The target was a HicA-related toxin-antitoxin protein from Hyphomicrobiales.

Target sequence: MPLPGEDAGAPVPMSSKRLEKMRTNPRNDWTIEDIVKVCRDLGMNCHRPSSGSHYTVSSGFLVGALTVPYKRPIKPVYIRQLVSLADAHVRASSGGAGE

Starting minibinder: MEEILRRYRELVRRAERILERNRDKDEDFAEIFENMIFGYKIILSQGDLSDLELQSSLLNIYFEEFQEAENKYIRREVIEFLEDFLSFIREALQ

Structure prediction before any mutation:
Amino acid sequence: MPLPGEDAGAPVPMSSKRLEKMRTNPRNDWTIEDIVKVCRDLGMNCHRPSSGSHYTVSSGFLVGALTVPYKRPIKPVYIRQLVSLADAHVRASSGGAGE
Amino acid sequence: MEEILRRYRELVRRAERILERNRDKDEDFAEIFENMIFGYKIILSQGDLSDLELQSSLLNIYFEEFQEAENKYIRREVIEFLEDFLSFIREALQ
């Protein structure tokens, strides 16, 4: 069982195996929980407004947001949008992390 | 910058009119187009267009989606709008 101190010094790769599956198969039976997990893995914001039927997905490094209805299955157009936003997020964040 | 935001706002208003004209004609169109508008309204409320290259990429995904629309009148109207929006982005990036 690794100690917390051993992980603190290593670079954290900005990657998500779930995102890669979304990229290759946006028509799969994806859910809002899958999107939440991708956002968690990559350090992106995923927020449900208190009075809406939509989630917003955003990045602290980028302007704007993607809105996604939570109705299952998530339509492929939204999965493709998420992949594009996530790629931009990773590129924007890697300048500091990838050194 | 204020002129660019004014033109952006006008494009969002145009999109809202397209949605209202076609809302009852195609449920899938209405859902996707309304979600697109919500995203643009978020950017408008931020008043910051610094990530227009990302917006161009996201817009092209919608372009591809709406080219597949079954209703030819919706498809024609929306594609014309999206072409104008892409032209706006191109001008703003120069």
């Amino acid at each position: 069982m690794p100690l917390p101190g051993e992980d603190a010094g290593a670079p954290v790769p900005m990657s998500s195996k779930r995102l890669e599956k979304m990229r290759t198969n946006p028509r799969n039976d994806w859910t809002i929980e899958d999107i939440v997990k991708v956002c968690r893995d990559l350090g992106m914001n995923c927020h449900r407004p208190s009075s809406g039927s939509h989630y917003t997905v955003s990045s602290g490094f980028l302007v704007g947001a993607l809105t996604v209805p939570y109705k299952r299955p998530i339509k492929p157009v939204y999965i493709r949008q998420l992949v594009s936003l996530a790629d931009a997020h990773v590129r924007a964040s890697s300048g500091g992390a990838g050194e | 910058m204020e002129e660019i935001l004014r033109r952006y706002r006008e494009l969002v208003r145009r999109a809202e009119r397209i949605l209202e004209r076609n809302r009852d004609k195609d449920e899938d169109f209405a859902e996707i187009f309304e979600n697109m508008i919500f995203g643009y309204k978020i950017i408008l409320s931020q008043g910051d267009l610094s990530d227009l290259e990302l917006q161009s990429s996201l817009l092209n995904i919608y372009f591809e989606e709406f080219q597949e629309a079954e209703n030819k009148y919706i498809r024609r109207e929306v594609i014309e709008f999206l072409e104008d929006f892409l032209s706006f982005i191109r001008e703003a990036l120069q």

None of these binders was made or tested; every structure and binding effect was computed.

The first candidate carried Q46R, in the binder's second helix, and was predicted to bind better than the starting design. Gln46 had hydrogen-bonded to the backbone of Gly64 in a target loop. Arg46 bonded to the backbone of neighbouring Val63 instead and also rested against that residue. Arginine's long stem and hydrogen-donating tip probably let it do both jobs. This candidate became the parent, the design on which further swaps were made.

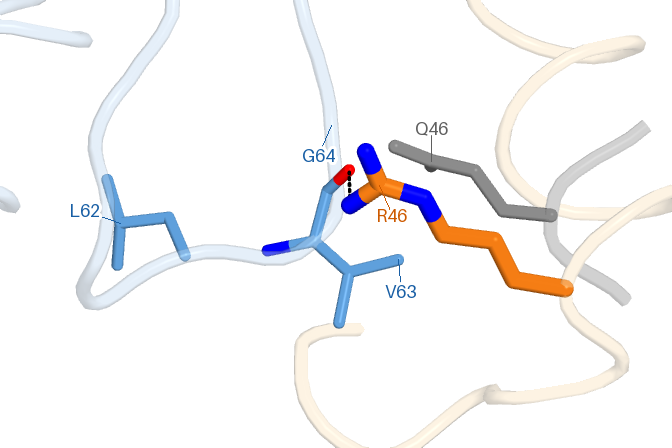
Q46R beside target Leu62, Val63 and Gly64, with the old side chain in gray, the new one in orange and the target's residues in blue. These views use one predicted model apiece and draw its polar contacts as dashes; the text follows the consensus of the predictions, so the two can differ.

With I32V, N35S and N60K together, predicted binding went up against the parent. In the second helix, Val32 kept isoleucine's contacts with the target's Lys75 and Val77. Ser35 gave up asparagine's hydrogen bond to target Tyr78 but still leaned on it, and added backbone hydrogen bonding with Thr67. A small hydroxyl side chain may fit well against that target strand. Binder position 60 had no lasting contact either way, while binder Glu31 gained a salt bridge to target Lys71. No single swap could take the credit, and all three were carried forward.

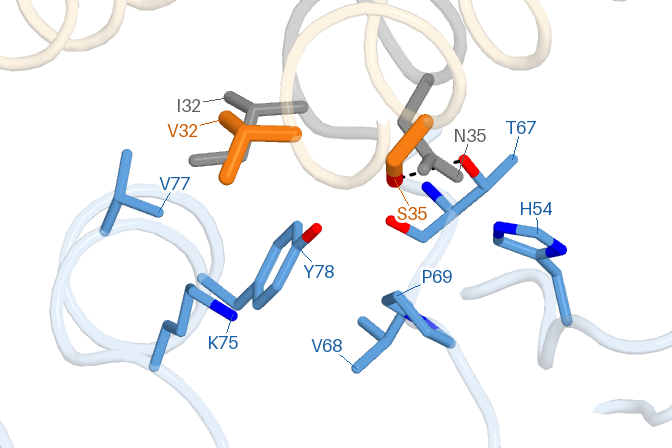
N35S and I32V with target Thr67, Lys75, Val77 and Tyr78.

After L58Y and I61D, both in the third helix, modelled binding moved downward. Leu58 and Ile61 had lain against the target helix bearing Arg80 and Gln81. Tyr58 still touched Gln81 and bonded to the Arg80 backbone, while Asp61 formed salt bridges with target Arg27 and Arg80. But the binder now sat differently, and the new charge pairs apparently did not repay what was disturbed. The parent stayed.

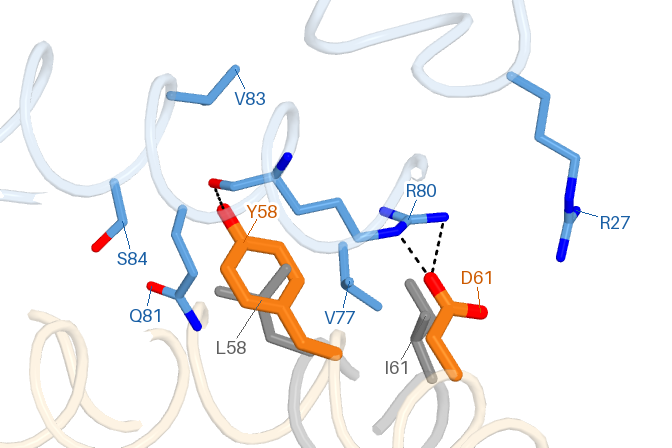
L58Y and I61D near target Arg27, Arg80 and Gln81, with the old binder laid onto the new pose.

S35Q made a binder predicted to be about equivalent to the parent. Glutamine lost serine's bond to the backbone of target Thr67, kept the other hydrogen bonding to that residue, and spread across Thr67, Pro69 and Tyr78. Extra surface contact seemed to offset the lost bond, so small size was not essential here. Ser35 was retained.

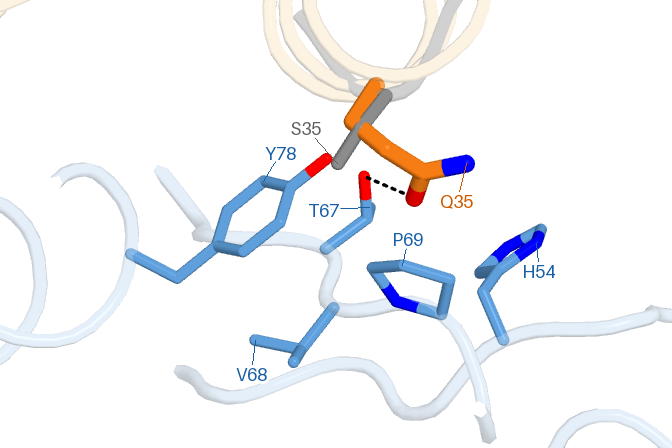
S35Q among target Thr67, Pro69 and Tyr78.

The pair V32W and L58N sent predicted binding sharply down. Val32 had nestled against target Lys75 and Val77, and Leu58 against Gln81, but this candidate could not be placed reliably on the target. Tryptophan may have crowded a valine-sized space, or asparagine may have offered too little nonpolar surface. Neither swap was kept.

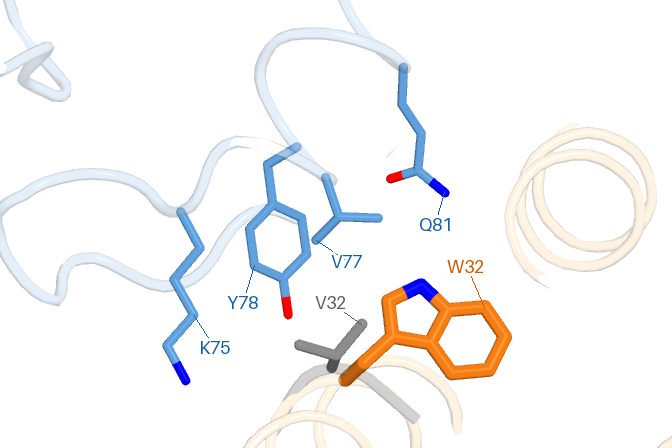
V32W with target Lys75, Val77, Tyr78 and Gln81.

After E65P, computed binding fell far below the parent's. Glu65, in the third helix, had rested on target Val77; with proline, no dependable bound arrangement emerged. Proline lacks the backbone hydrogen that a helix needs, so it probably distorted this part of the binding surface. The swap was discarded.

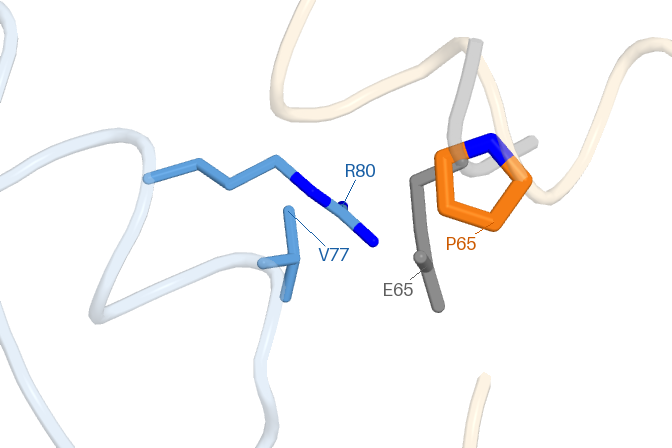
E65P near target Val77 and Arg80, with the variant laid onto the parent's pose.

D48N left the binder about as good as the parent in the prediction. This residue, in the loop between the second and third helices, touched target Val63 as either aspartate or asparagine. The two are nearly the same shape, and the charge apparently mattered little. The parent kept Asp48.

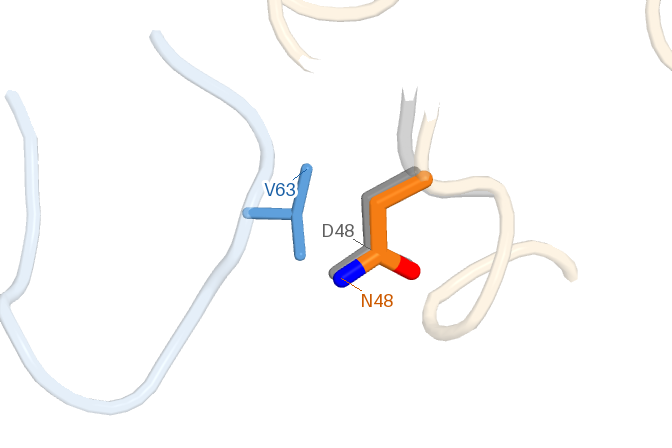
D48N next to target Val63.

For R13E, F38E and D51G together, predicted binding was down. Position 13, in the first helix, made no regular contact before or after. In the second helix, Phe38 had covered target His54 and Thr67, whereas glutamate reached only Thr67. In the binder's loop, Gly51 lost aspartate's bond to the target's Val63 backbone and hardly met that residue. Binder Arg46 lost its bond there too, Tyr62 left target Val77, and Leu54 shifted from target Ala88 to Gly64 and Leu85. Losing the ring and loosening the loop could both have contributed. The candidate was dropped.

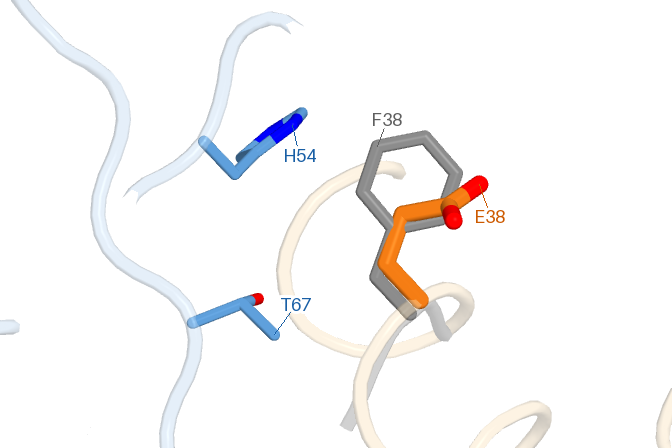
F38E facing target His54 and Thr67.

With L58R and E64D, modelled binding moved upward. Arg58 preserved leucine's packing and backbone bond with target Gln81, and added side-chain hydrogen bonds to Gln81 and the Ala65 backbone. It thus spanned the target's helix and loop, which a nonpolar leucine tip could not do. Binder position 64 had no persistent contact in either design, and binder Asp51 gained a bond to the target's Gly64 backbone. Arginine was the likelier cause, though it was not tried alone. This candidate became the parent.

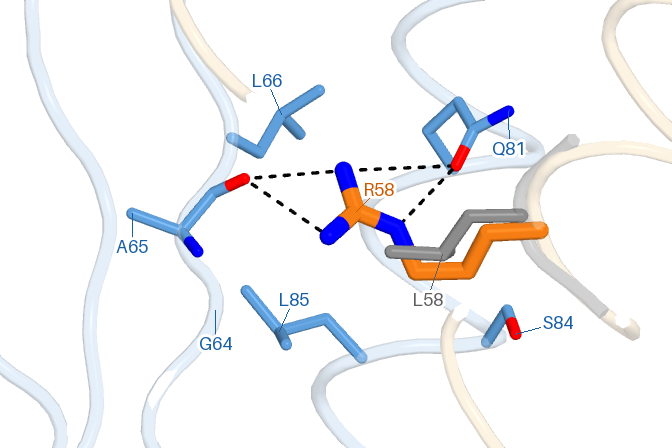
L58R with target Gly64, Ala65, Leu66 and Gln81.

E53R gave an essentially equivalent binder by prediction. Neither side chain at this third-helix position held any steady contact with the target, which probably explained why reversing the charge did so little. Glu53 stayed.

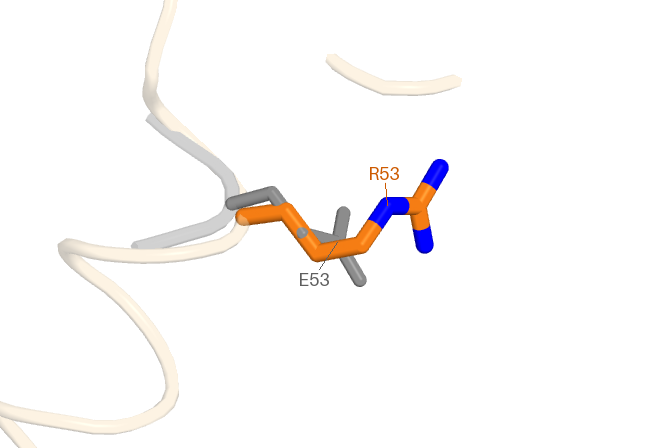
E53R, with no target residue close enough to be drawn.

With D48V, predicted binding was flat against the parent. Valine only grazed target Val63, which aspartate had rested on. Binder Asp51 lost its packing on Val63 and its bond to the Gly64 backbone, while binder Arg46 gained a bond to the backbone of target Leu62. The loop seemed able to trade contacts, and a nonpolar side chain brought no advantage. The swap was not adopted.

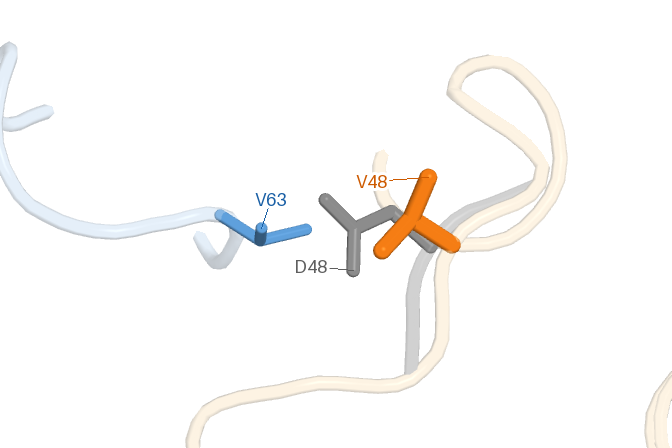
D48V beside target Val63.

After V32F and Y62A, modelled binding dropped steeply. Phe32 left target Lys75 and lay against Val77, Tyr78 and Gln81. In the third helix, Tyr62 had covered target Val77 and Gln81, but alanine scarcely reached Gln81. Binder Glu31 and Ser35 also lost some of their hold on target Lys75, Tyr78 and Thr67. A ring at position 32 apparently could not stand in for the one removed, and may have displaced its neighbours. The parent stood.

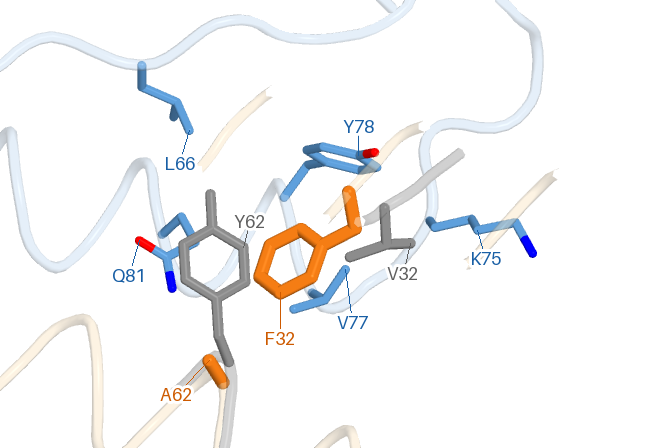
V32F and Y62A around target Lys75, Val77, Tyr78 and Gln81.

S35N with Y62L produced a far poorer predicted binder than the parent. Asn35 still hydrogen-bonded to target Thr67 and touched Tyr78, but Leu62 only brushed Val77 and Gln81. Binder Phe38 and Ile42 lost contact with target His54 and Ala65, respectively. Leucine may have been too short to replace the ring, although the return to asparagine could have shared the blame. Both swaps were set aside.

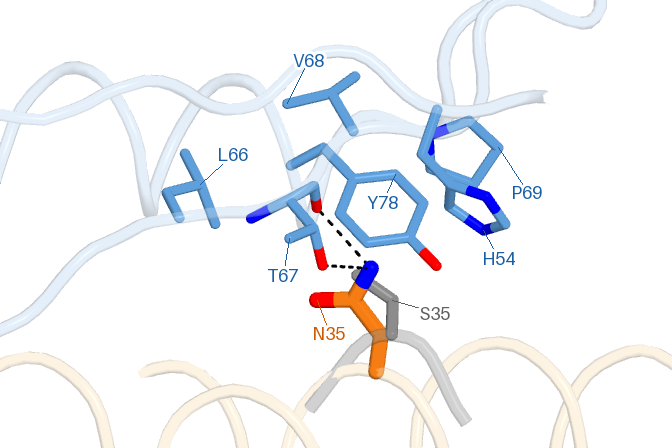
S35N with target His54, Thr67, Pro69 and Tyr78.

Combining E53R, R58L and Y62V took predicted binding down. Arg53 again stayed clear of the target. Leu58 kept its footing on target Gln81 but lacked arginine's side-chain hydrogen bonds, and Val62 made little contact with Val77 or Gln81. Binder Ser35 lost bonds to target Thr67, and gains elsewhere, including a salt bridge from binder Glu65 to target Arg80, did not compensate. Since E53R alone had been neutral, the other two swaps were the likelier causes. The parent was unchanged.

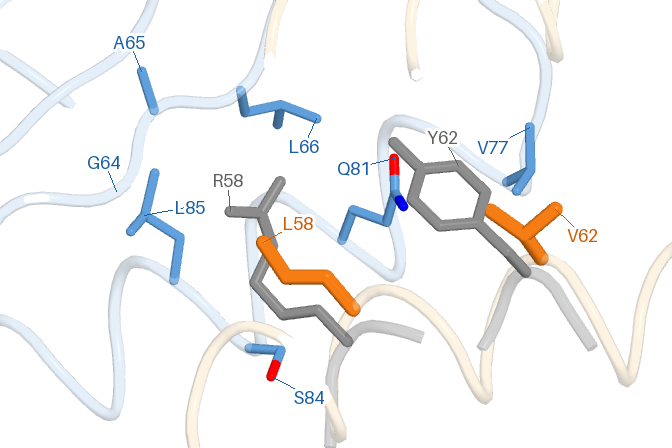
R58L and Y62V near target Ala65, Val77 and Gln81.

With Y62N alone, computed binding moved downward. Asparagine made a hydrogen bond to target Gln81 but gave up tyrosine's packing on both Gln81 and Val77. This isolated the position, and suggested that the ring's broad surface was worth more than an added polar bond. Tyr62 was kept.

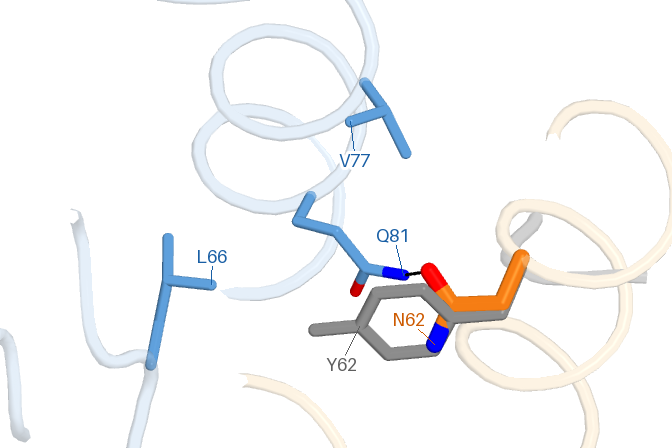
Y62N with target Leu66, Val77 and Gln81.

R46I made the binder poorer than the parent in the model. Isoleucine still lay against target Val63 but could not hydrogen-bond to its backbone, and binder Asp51 lost its bond to target Gly64. Binder Arg58 picked up contact with target Leu66. Nonpolar contact alone appeared insufficient at position 46, so arginine remained.

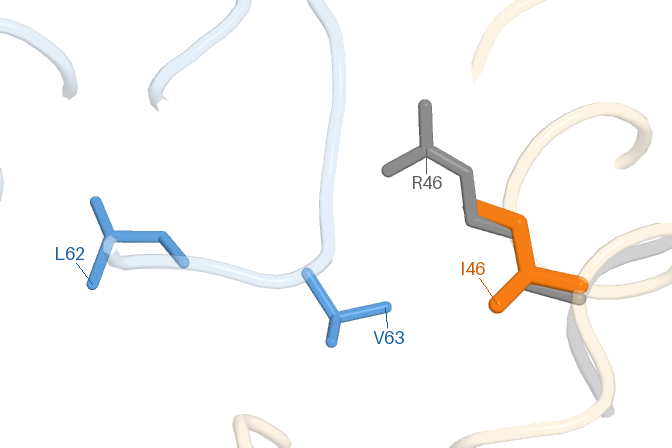
R46I beside target Leu62 and Val63.

For G39L, I61Q and E65R, predicted binding was down by a wide margin. Binder Gly39 had just skimmed target Ala65 and Thr67, Ile61 had lain on Arg80 and Gln81, and Glu65 on Val77. The candidate had no trustworthy placement, leaving no new contacts to read. Leucine may have wedged the second helix off the target, or arginine may have been repelled by nearby positive charges. None of the three was kept.

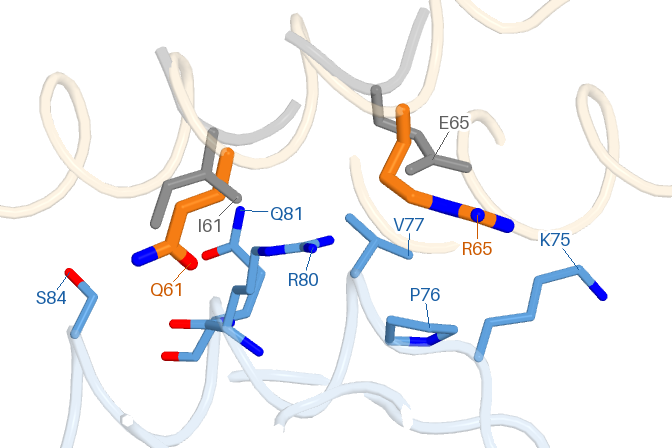
I61Q and E65R near target Lys75, Val77, Arg80 and Gln81, with the variant laid onto the parent's pose.

After E65Y, modelled binding moved neither up nor down to any real degree. Tyrosine rested on target Val77 as glutamate had, and binder Asp51 lost its bond to the target's Gly64 backbone. Position 65 therefore did not seem to need a negative charge, supporting the idea that proline had harmed the helix itself. The parent was retained.

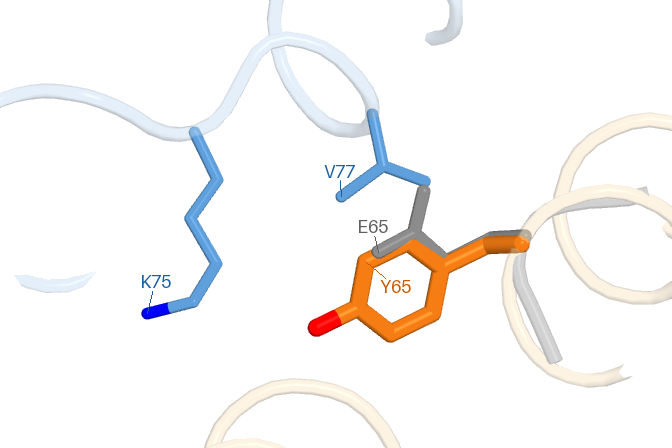
E65Y next to target Lys75 and Val77.

The best design overall carried I32V, N35S, Q46R, L58R, N60K and E64D. It was predicted to bind far better than the starting design, with a confidently modelled interface.

Final sequence: MEEILRRYRELVRRAERILERNRDKDEDFAEVFESMIFGYKIILSRGDLSDLELQSSRLKIYFDEFQEAENKYIRREVIEFLEDFLSFIREALQ

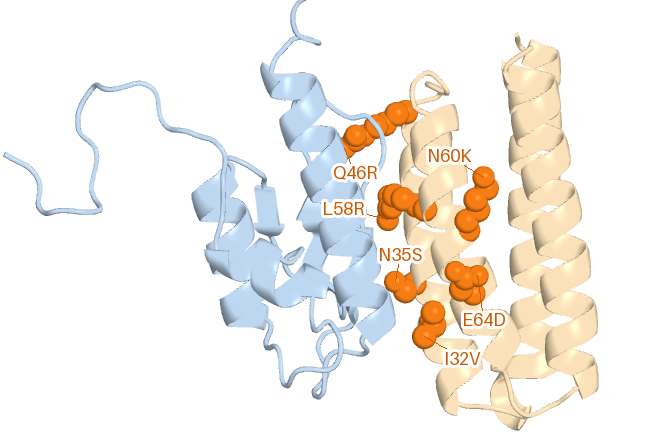
The final complex, with the target in pale blue, the binder in pale orange and the side chains that differ from the start as orange spheres.

Taken together, the predictions favored a binder that joined close packing to hydrogen bonds with the target's exposed backbone. Around the target loop from Leu62 to Ala65, they favored long hydrogen-bond donors, Arg46 and probably Arg58, supported by binder Asp51. Against target Val77 and Gln81 they favored the ring of Tyr62, flanked by nonpolar Val32 and Ile61. Along the target strand, binder position 35 suited a polar partner for Thr67, either serine or glutamine, with Phe38 covering His54. Acidic Asp28 and Glu31 paired with target Lys75, and Glu31 with Lys71 as well, though neither was varied. Binder positions 48 and 53 tolerated the swaps tried, and 65 accepted tyrosine.

The predictions argued most directly against proline at binder position 65, a purely nonpolar residue at 46 and a smaller side chain at 62. Large rings at 32, bulk at 39, polar replacements at 61 and loss of Phe38 or Asp51 also looked unfavorable, but those were only ever seen in combination with other swaps.